# Minibinder design against a Sphingobacterium daejeonense DUF6984 family protein

Target sequence: MENRNLNIQEVLFVESLLKDTVEWKKYILQLRTAKIIDLNVKYCLRFLLQEYNYNDIETFGSNMLQKQVIDLDSVPVLISLDLDRNGNLYELDVWKSDFSDISINIFDTKVVVVNRH

Starting minibinder: SLEKELKRIVRKSVAKFPGIDFESPANRKWLRTVVEKKAEQGMGVKISEEVIEEIVEEVLAEIELEEALQ

A model of the two together, with the target as the first chain:
């Protein structure tokens, strides 16, 4: 089973989210050495960290942060960065609130992501 | 397994809306809709309303018990 590397746009986007977190240095290191498990869902990234082996339990623990961006049709796109049960990077979860297709390129540096209250 | 994946979706969804009271019937219905749509998006299959409801109720009960034990 072969997992892919993150591309530069993915790294820059996730790092931009992490800069507001308390443990951002830890997560940036994890991100830069991680692989991606392909979920076949656009913009969603499941991280496979370098220090994990194939026998590690891959399980959702908690949500670390939530942001949003408004798509061209005025519908919010919700962006969540989640941690596993060990407190390590787990998943970038991106979904449009009405579940229609996302028109904007979420990873584009021109997109303004804001805190979701 | 299907059950495991559905439970994961429910837990992720609940965790992202900590200010929402899921004892409210309207909010429970909303949660079932979110879980249904996320499951359809991620797995490519339609899950029956009965299965969604059963899983949602089971996970909410598990979370309530976990909170009572802290």
């Amino acid at each position: 089973m072969e997992n892919r590397n993150l591309n530069i746009q993915e790294v820059l986007f996730v790092e931009s989210l992490l800069k507001d977190t308390v443990e951002w240095k830890k997560y940036i290191l994890q991100l830069r050495t991680a692989k991606i498990i392909d979920l076949n869902v656009k913009y969603c990234l499941r991280f496979l960290l370098q220090e994990y082996n194939y026998n590690d339990i891959e399980t959702f623990g908690s949500n670390m942060l939530q942001k949003q961006v408004i798509d061209l049709d005025s519908v919010p796109v919700l962006i969540s960065l989640d941690l596993d049960r060990n407190g390590n990077l787990y998943e970038l979860d991106v979904w449009k609130s009405d579940f229609s297709d996302i028109s904007i390129n979420i990873f584009d540096t021109k997109v303004v992501v804001v805190n979701r209250h | 397994s299907l059950e495991k994946e559905l439970k994961r979706i429910v837990r992720k969804s609940v965790a992202k809306f900590p200010g929402i009271d899921f004892e409210s019937p309207a909010n429970r219905k909303w949660l079932r809709t979110v879980v249904e749509k996320k499951a359809e998006q991620g797995m490519g299959v339609k899950i029956s309303e009965e299965v969604i409801e059963e899983i949602v109720e089971e996970v909410l009960a598990e979370i309530e018990l976990e909170e009572a034990l802290q």

All structures here, and every gain, loss or lack of change, are computed predictions rather than measurements.

## Round 1: Ile9Leu

Ile9, in the binder's first helix, has no steady contact with the target. Substituting leucine leaves the modelled interface about the same. Leu9 makes no lasting contact either, and the starting design remains the incumbent.

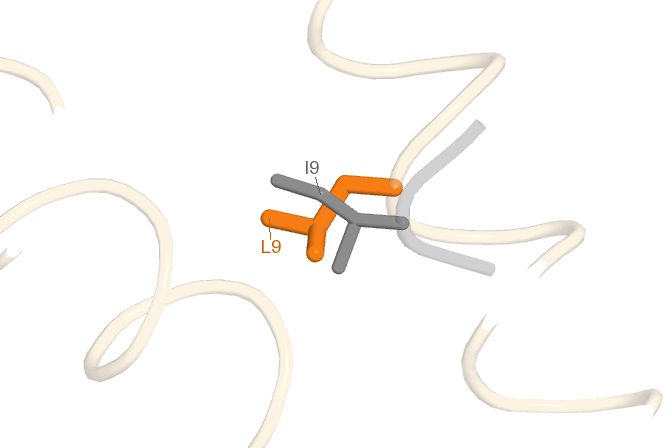
Ile9Leu, with the old side chain gray and the new one orange; target residues, blue in close-ups, are too distant to appear. Throughout, dashed lines are the polar contacts of just the one model drawn; the text counts only contacts that most of the models share.

## Round 2: Arg8Ile

Arg8, also in helix 1, sits near the target's positively charged Arg46. With isoleucine here, the design is more likely to bind, by the model, and becomes the incumbent. Ile8 packs against target Thr59, and binder Val34 gains contact with target Trp95. Replacing charge repulsion with nonpolar packing probably accounts for the gain.

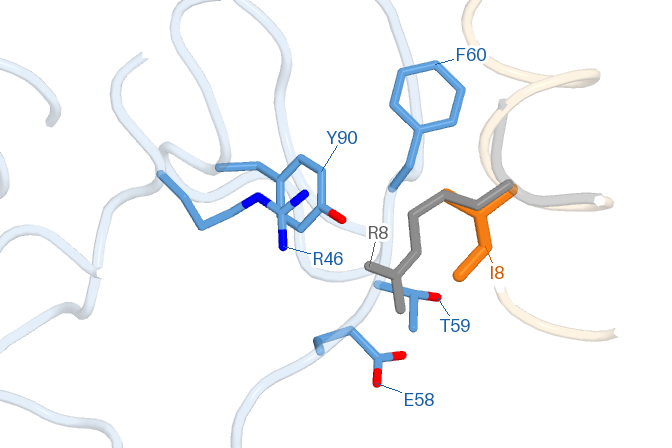
Arg8Ile with target Arg46, Thr59 and Phe60.

## Round 3: Gly42Ser

Gly42, in helix 2, only grazes target Val41. The modelled interface is essentially unchanged by serine, which is not kept. Its small side chain makes the same marginal contact.

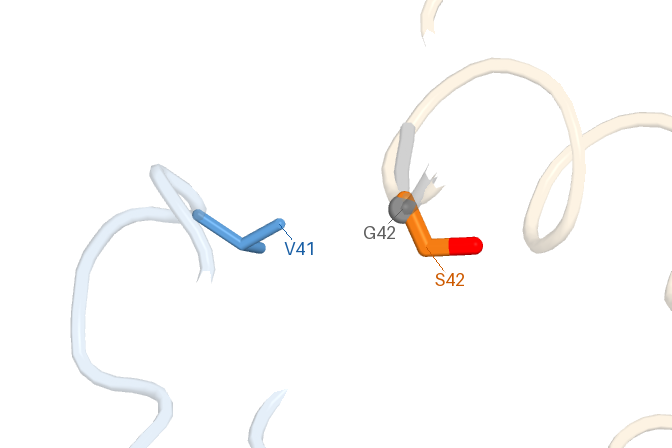
Gly42Ser with target Val41.

## Round 4: Lys12Ile

Lys12, in helix 1, lies against target Phe60 and forms a salt bridge with Glu91, though it is also near Arg46. The isoleucine variant is far less likely to bind, by the model, and is dropped. It has no reliably predicted placement on the target. The salt bridge, which isoleucine cannot make, probably outweighs any repulsion from Arg46.

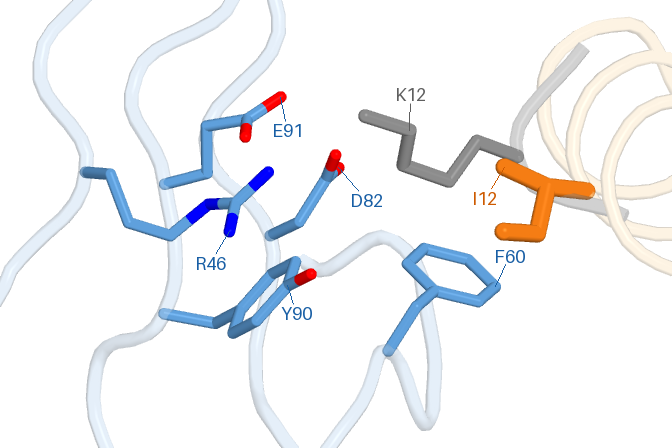
Lys12Ile with target Arg46, Phe60 and Glu91.

## Round 5: Gln41Phe

Gln41, in helix 2, brushes target Leu39 and Val41. With phenylalanine, the modelled interface deteriorates, so glutamine stays. Phe41 does pack against target Phe99, and the contacts do not explain the loss.

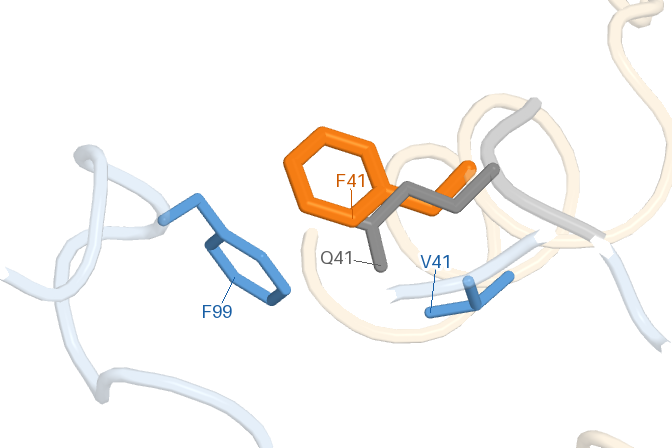
Gln41Phe with target Val41 and Phe99.

## Round 6: Arg11Glu

Arg11, in helix 1, rests on target Phe60. Reversing its charge makes the design about as likely to bind as the incumbent, by the model, and Arg11 is retained. Glu11 keeps the Phe60 contact and adds a salt bridge with target Arg85, possibly too exposed to water to contribute much.

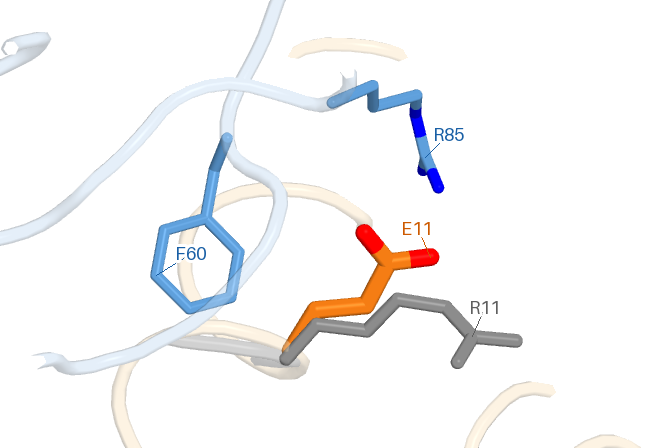
Arg11Glu with target Phe60 and Arg85.

## Round 7: Lys38Phe

Lys38, in helix 2, pairs with target Asp93 and packs against Trp95. The modelled interface deteriorates with phenylalanine, and the incumbent stands. Phe38 still touches Trp95, but the salt bridge is gone, and binder Lys16 loses packing against target Asn63, Gln66 and Ser80 while gaining it against Asp93 and Trp95. The cost may come from that rearrangement or from losing a partner for Asp93 without replacement.

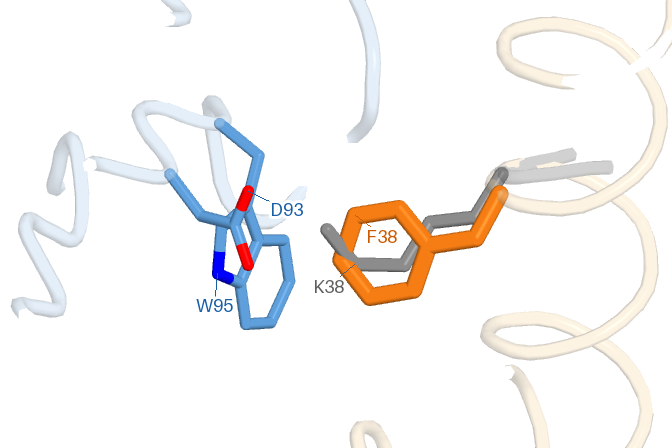
Lys38Phe with target Asp93 and Trp95.

## Round 8: Ile47Val

Ile47 lies in a binder loop with no consistent target contact. Shortening it to valine has no appreciable effect on the modelled interface. Val47 is likewise uninvolved and is not carried forward.

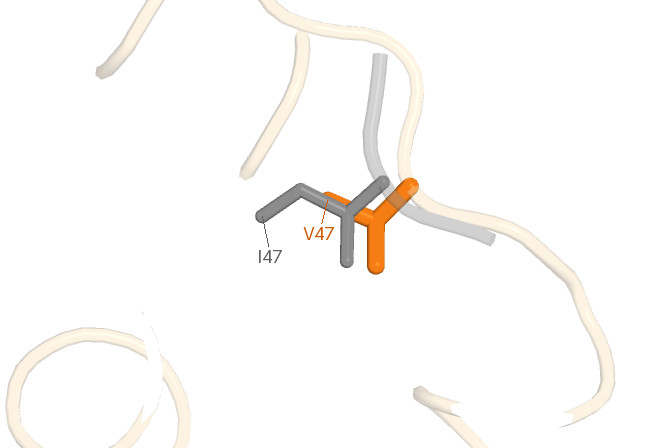
Ile47Val, with no target residue near enough to draw.

## Round 9: Lys16Tyr

Lys16, in helix 1, packs against target strand residues Asn63, Gln66 and Ser80, makes a backbone hydrogen bond with Gln66, and forms salt bridges with Asp82 and Asp93. Tyrosine improves the modelled interface and enters the incumbent.

Tyr16 keeps the packing and backbone bond, and both packs against and hydrogen-bonds to the two aspartates. Binder Lys12 gains a salt bridge with Asp93, although Ile8 loses target Thr59, and Val34 and Lys38 lose target Trp95. Tyrosine probably suits this site because its ring adds surface while its hydroxyl still satisfies the acidic groups.

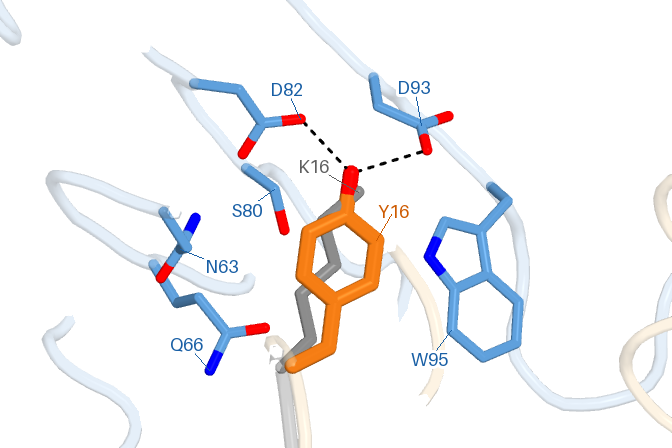
Lys16Tyr with target Asn63, Gln66, Ser80, Asp82 and Asp93.

## Round 10: Arg11Lys

Arg11, still against target Phe60, becomes lysine. The modelled interface holds level, and the incumbent is unchanged. Lys11 packs in the same way, suggesting that this contact needs a fairly long side chain more than a particular end group.

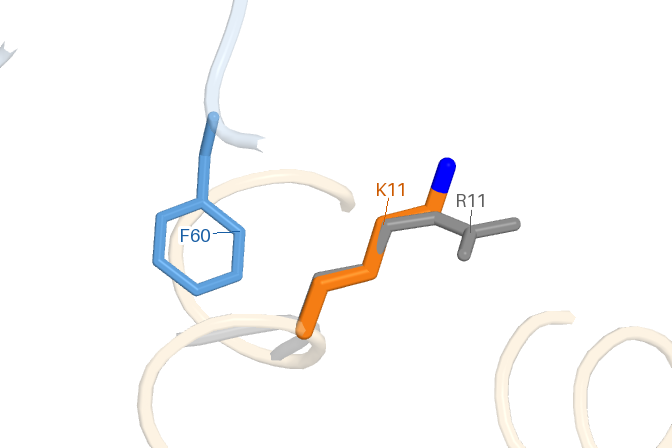
Arg11Lys with target Phe60.

## Round 11: Tyr16Trp

Tyr16 hydrogen-bonds to target Asp82 and Asp93 and packs against Asn63, Gln66 and Ser80. Tryptophan makes the design much less likely to bind, by the model, so tyrosine stays. Trp16 leaves both aspartates, lying against Gln66, Leu78, Ile79, Ser80, Trp95 and Arg116 with a backbone hydrogen bond to Asn63. Binder Phe17 loses its Arg116 contact. The larger ring seems unable to serve the acidic pair as lysine and tyrosine do.

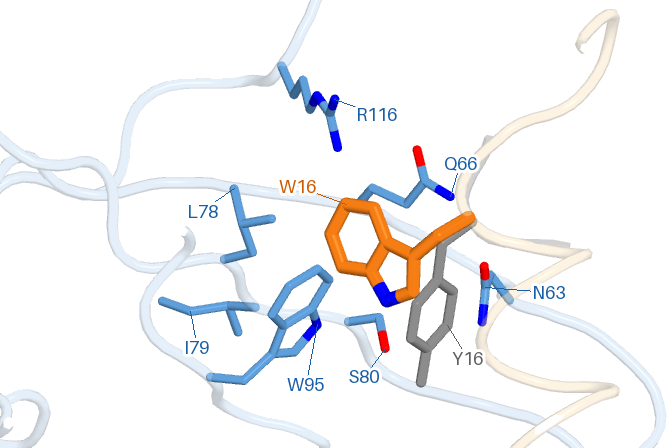
Tyr16Trp with target Asn63, Gln66, Leu78, Ser80, Trp95 and Arg116.

## Round 12: Gly42Leu

Gly42 makes only glancing contact with target Leu39 and Val41. The modelled interface improves with leucine, giving a new incumbent. Leu42 packs against Leu39, and binder Glu5 gains a salt bridge with target Arg46. Leucine probably reaches nonpolar surface that glycine and serine cannot, and may also steady the helix.

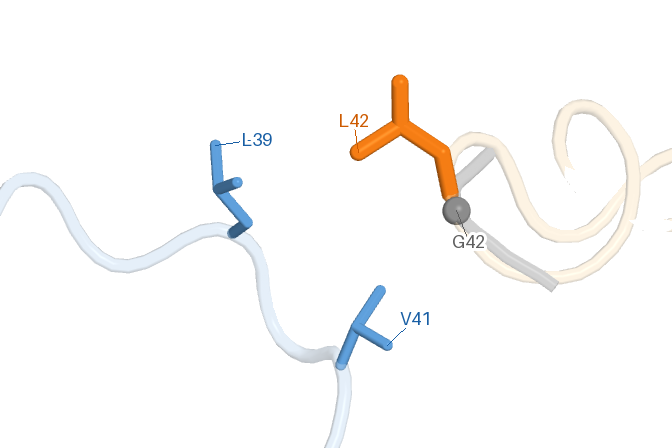
Gly42Leu with target Leu39 and Val41.

## Round 13: Gln41Arg

Gln41 now just skims target Val41 and Phe99. By the model, arginine leaves the likelihood of binding about where it was, and it is not kept. Arg41 hydrogen-bonds to the backbone of target Val94, and Tyr16 gains a backbone hydrogen bond with target Arg116. Binder Lys38 loses contact with Phe99, which may offset these additions.

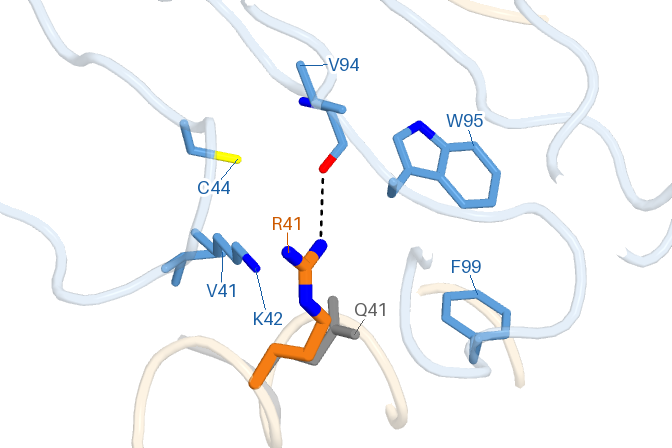
Gln41Arg with target Val41, Val94, Trp95 and Phe99.

## Round 14: Ala39Leu, Gln41Arg and Glu57Gln

Ala39 in helix 2 and Glu57 in helix 3 have no steady target contacts, while Gln41 skims target Val41 and Phe99. Together, the three substitutions leave the modelled interface comparable to the incumbent's, and none is adopted.

Leu39 and Gln57 remain uninvolved. Arg41 packs against target Val41, bonds to the Val94 backbone and forms a salt bridge with Asp93. Binder Ile8 and Lys38 regain their contacts with Thr59 and Trp95, but Glu5 loses Arg46. The new bridge may add little because binder Lys12 and Lys38 already pair with Asp93.

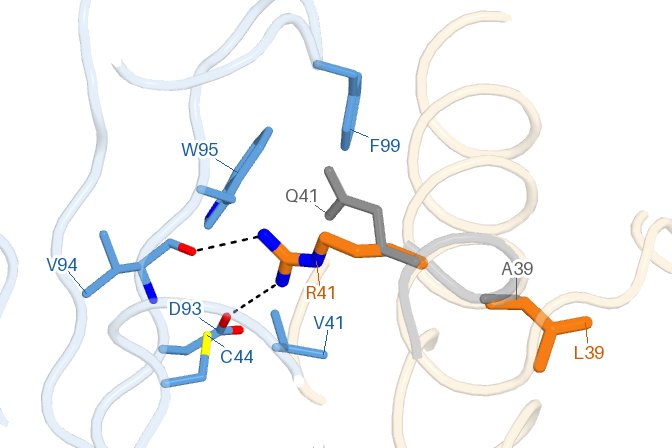
Gln41Arg and Ala39Leu with target Val41, Asp93, Val94 and Trp95.

## Round 15: Arg11Asn, Tyr16Phe and Val34Arg

Arg11 rests on target Phe60, Tyr16 bonds to Asp82 and Asp93, and Val34 in helix 2 packs against Phe99. With all three replaced, the modelled interface deteriorates sharply, and the set is discarded.

The binder shifts on the target. Asn11 hardly reaches Phe60, and Phe16 leaves the aspartates for much the same surface that Trp16 occupied. Arg34 pairs with Asp93 and packs against Trp95 and Phe99. Losing the tyrosine hydroxyl is a plausible cause, but its effect is not isolated.

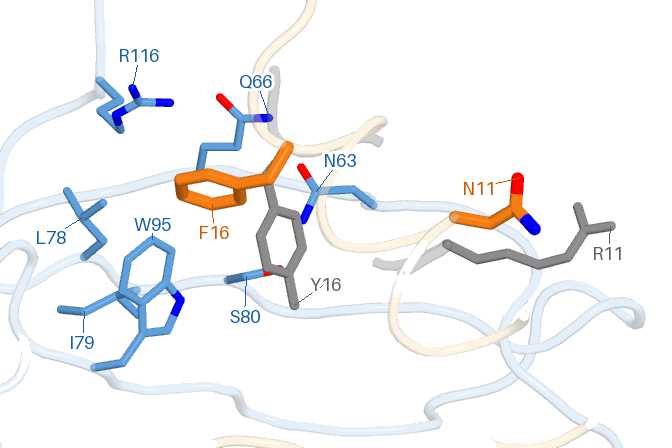
Tyr16Phe and Arg11Asn with target Gln66, Leu78, Ser80, Trp95 and Arg116.

## Round 16: Tyr16Val, Phe17Trp and Lys38Phe

Tyr16 engages target Asp82 and Asp93, Phe17 in the following loop packs against Trp95 and Arg116, and Lys38 contacts Asp93 and Phe99. The triple variant is far less likely to bind, by the model, and the incumbent stays. No dependable docked arrangement emerges. Removing two partners of the aspartates may be responsible, though the bulkier Trp17 could also contribute.

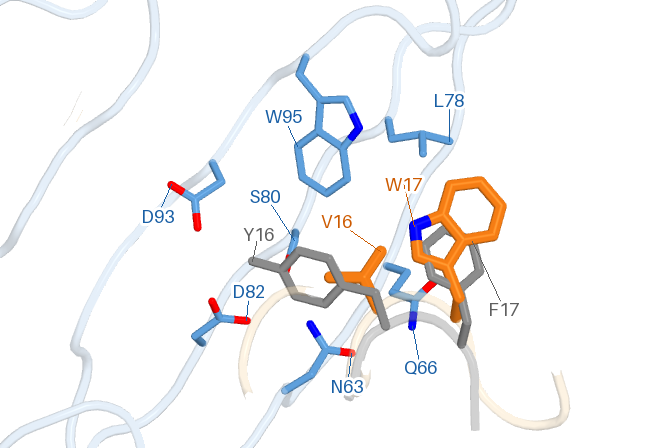
Tyr16Val and Phe17Trp with target Gln66, Asp82, Asp93 and Trp95.

## Round 17: Glu36Gly, Lys38Gln and Gln41Arg

In helix 2, Glu36 has no steady target contact, Lys38 pairs with target Asp93 and touches Phe99, and Gln41 skims Val41 and Phe99. This combination improves the modelled interface and becomes the incumbent.

Gly36 makes no steady contact, and Gln38 keeps Phe99. Arg41 takes over the Asp93 salt bridge, bonds to the Val94 backbone and packs against Trp95. Tyr16 adds contacts with target Trp95 and Arg116, and Ile8 regains Thr59, while Glu5 loses Arg46 and Leu42 loses Leu39. Binder Lys12 is no longer close to Arg46. Since Gln41Arg alone was neutral, removing the competing charge at 38 may let arginine help, but a role for Gly36 cannot be excluded.

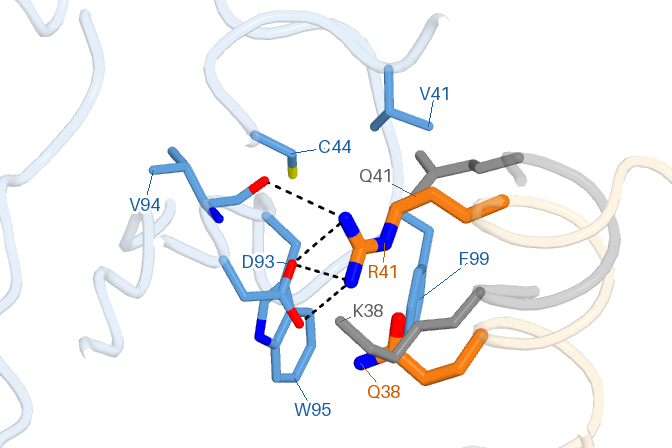
Gln41Arg and Lys38Gln with target Asp93, Val94, Trp95 and Phe99.

## Round 18: Gln38Val

Gln38 lies against target Phe99. Valine makes the design less likely to bind, by the model, and is not kept. Val38 packs against both Trp95 and Phe99, but binder Arg41 loses Trp95 while gaining target Val41. A short, branched side chain may suit the helix poorly or disturb the arginine's placement.

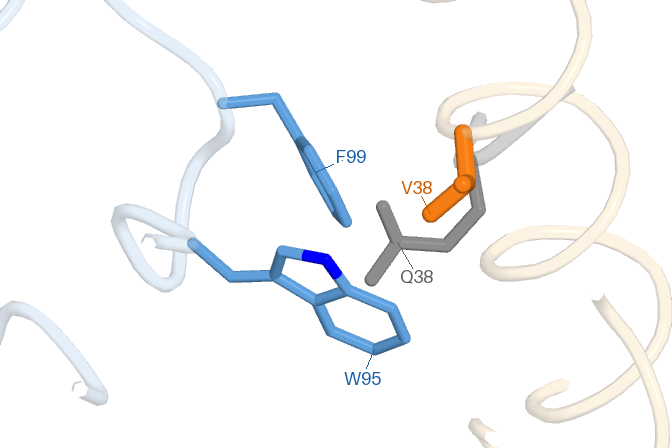
Gln38Val with target Trp95 and Phe99.

## The resulting design

The best design comes from round 17 and carries Arg8Ile, Lys16Tyr, Glu36Gly, Lys38Gln, Gln41Arg and Gly42Leu. By the model, it is far more likely to bind than the starting design, and its interface is confidently predicted.

Final sequence: SLEKELKIIVRKSVAYFPGIDFESPANRKWLRTVVGKQAERLMGVKISEEVIEEIVEEVLAEIELEEALQ

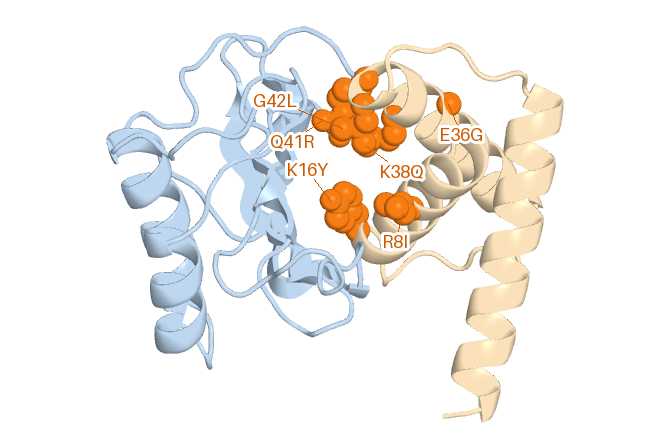
The whole final complex, with the target pale blue, the binder pale orange and the substituted side chains as orange spheres.

## What the predictions favor

The predictions favor a binder that supplies polar partners for the target's Asp82, Glu91 and Asp93 while packing against Phe60, Trp95 and Phe99. Binder positions 12 and 16 appear to carry the interface: lysine at 12 pairs with Glu91 and Asp93, and tyrosine at 16 combines ring packing with hydrogen bonds to both aspartates. Arg41 is favored in the company of Gln38 and Gly36.

Around these, Ala15 packs against target Phe60, Phe17 against Trp95 and Arg116, and Lys37 against Phe99. Nonpolar residues are preferred at binder positions 8 and 42, although the Leu42 contact does not persist. Position 11 accepts arginine, lysine or glutamate.

The predictions argue against arginine at 8, near target Arg46, and against side chains at 12 or 16 that abandon the acidic residues. Phenylalanine at 38 or 41 and valine at 38 are also disfavored, even though each packs against an aromatic residue of the target.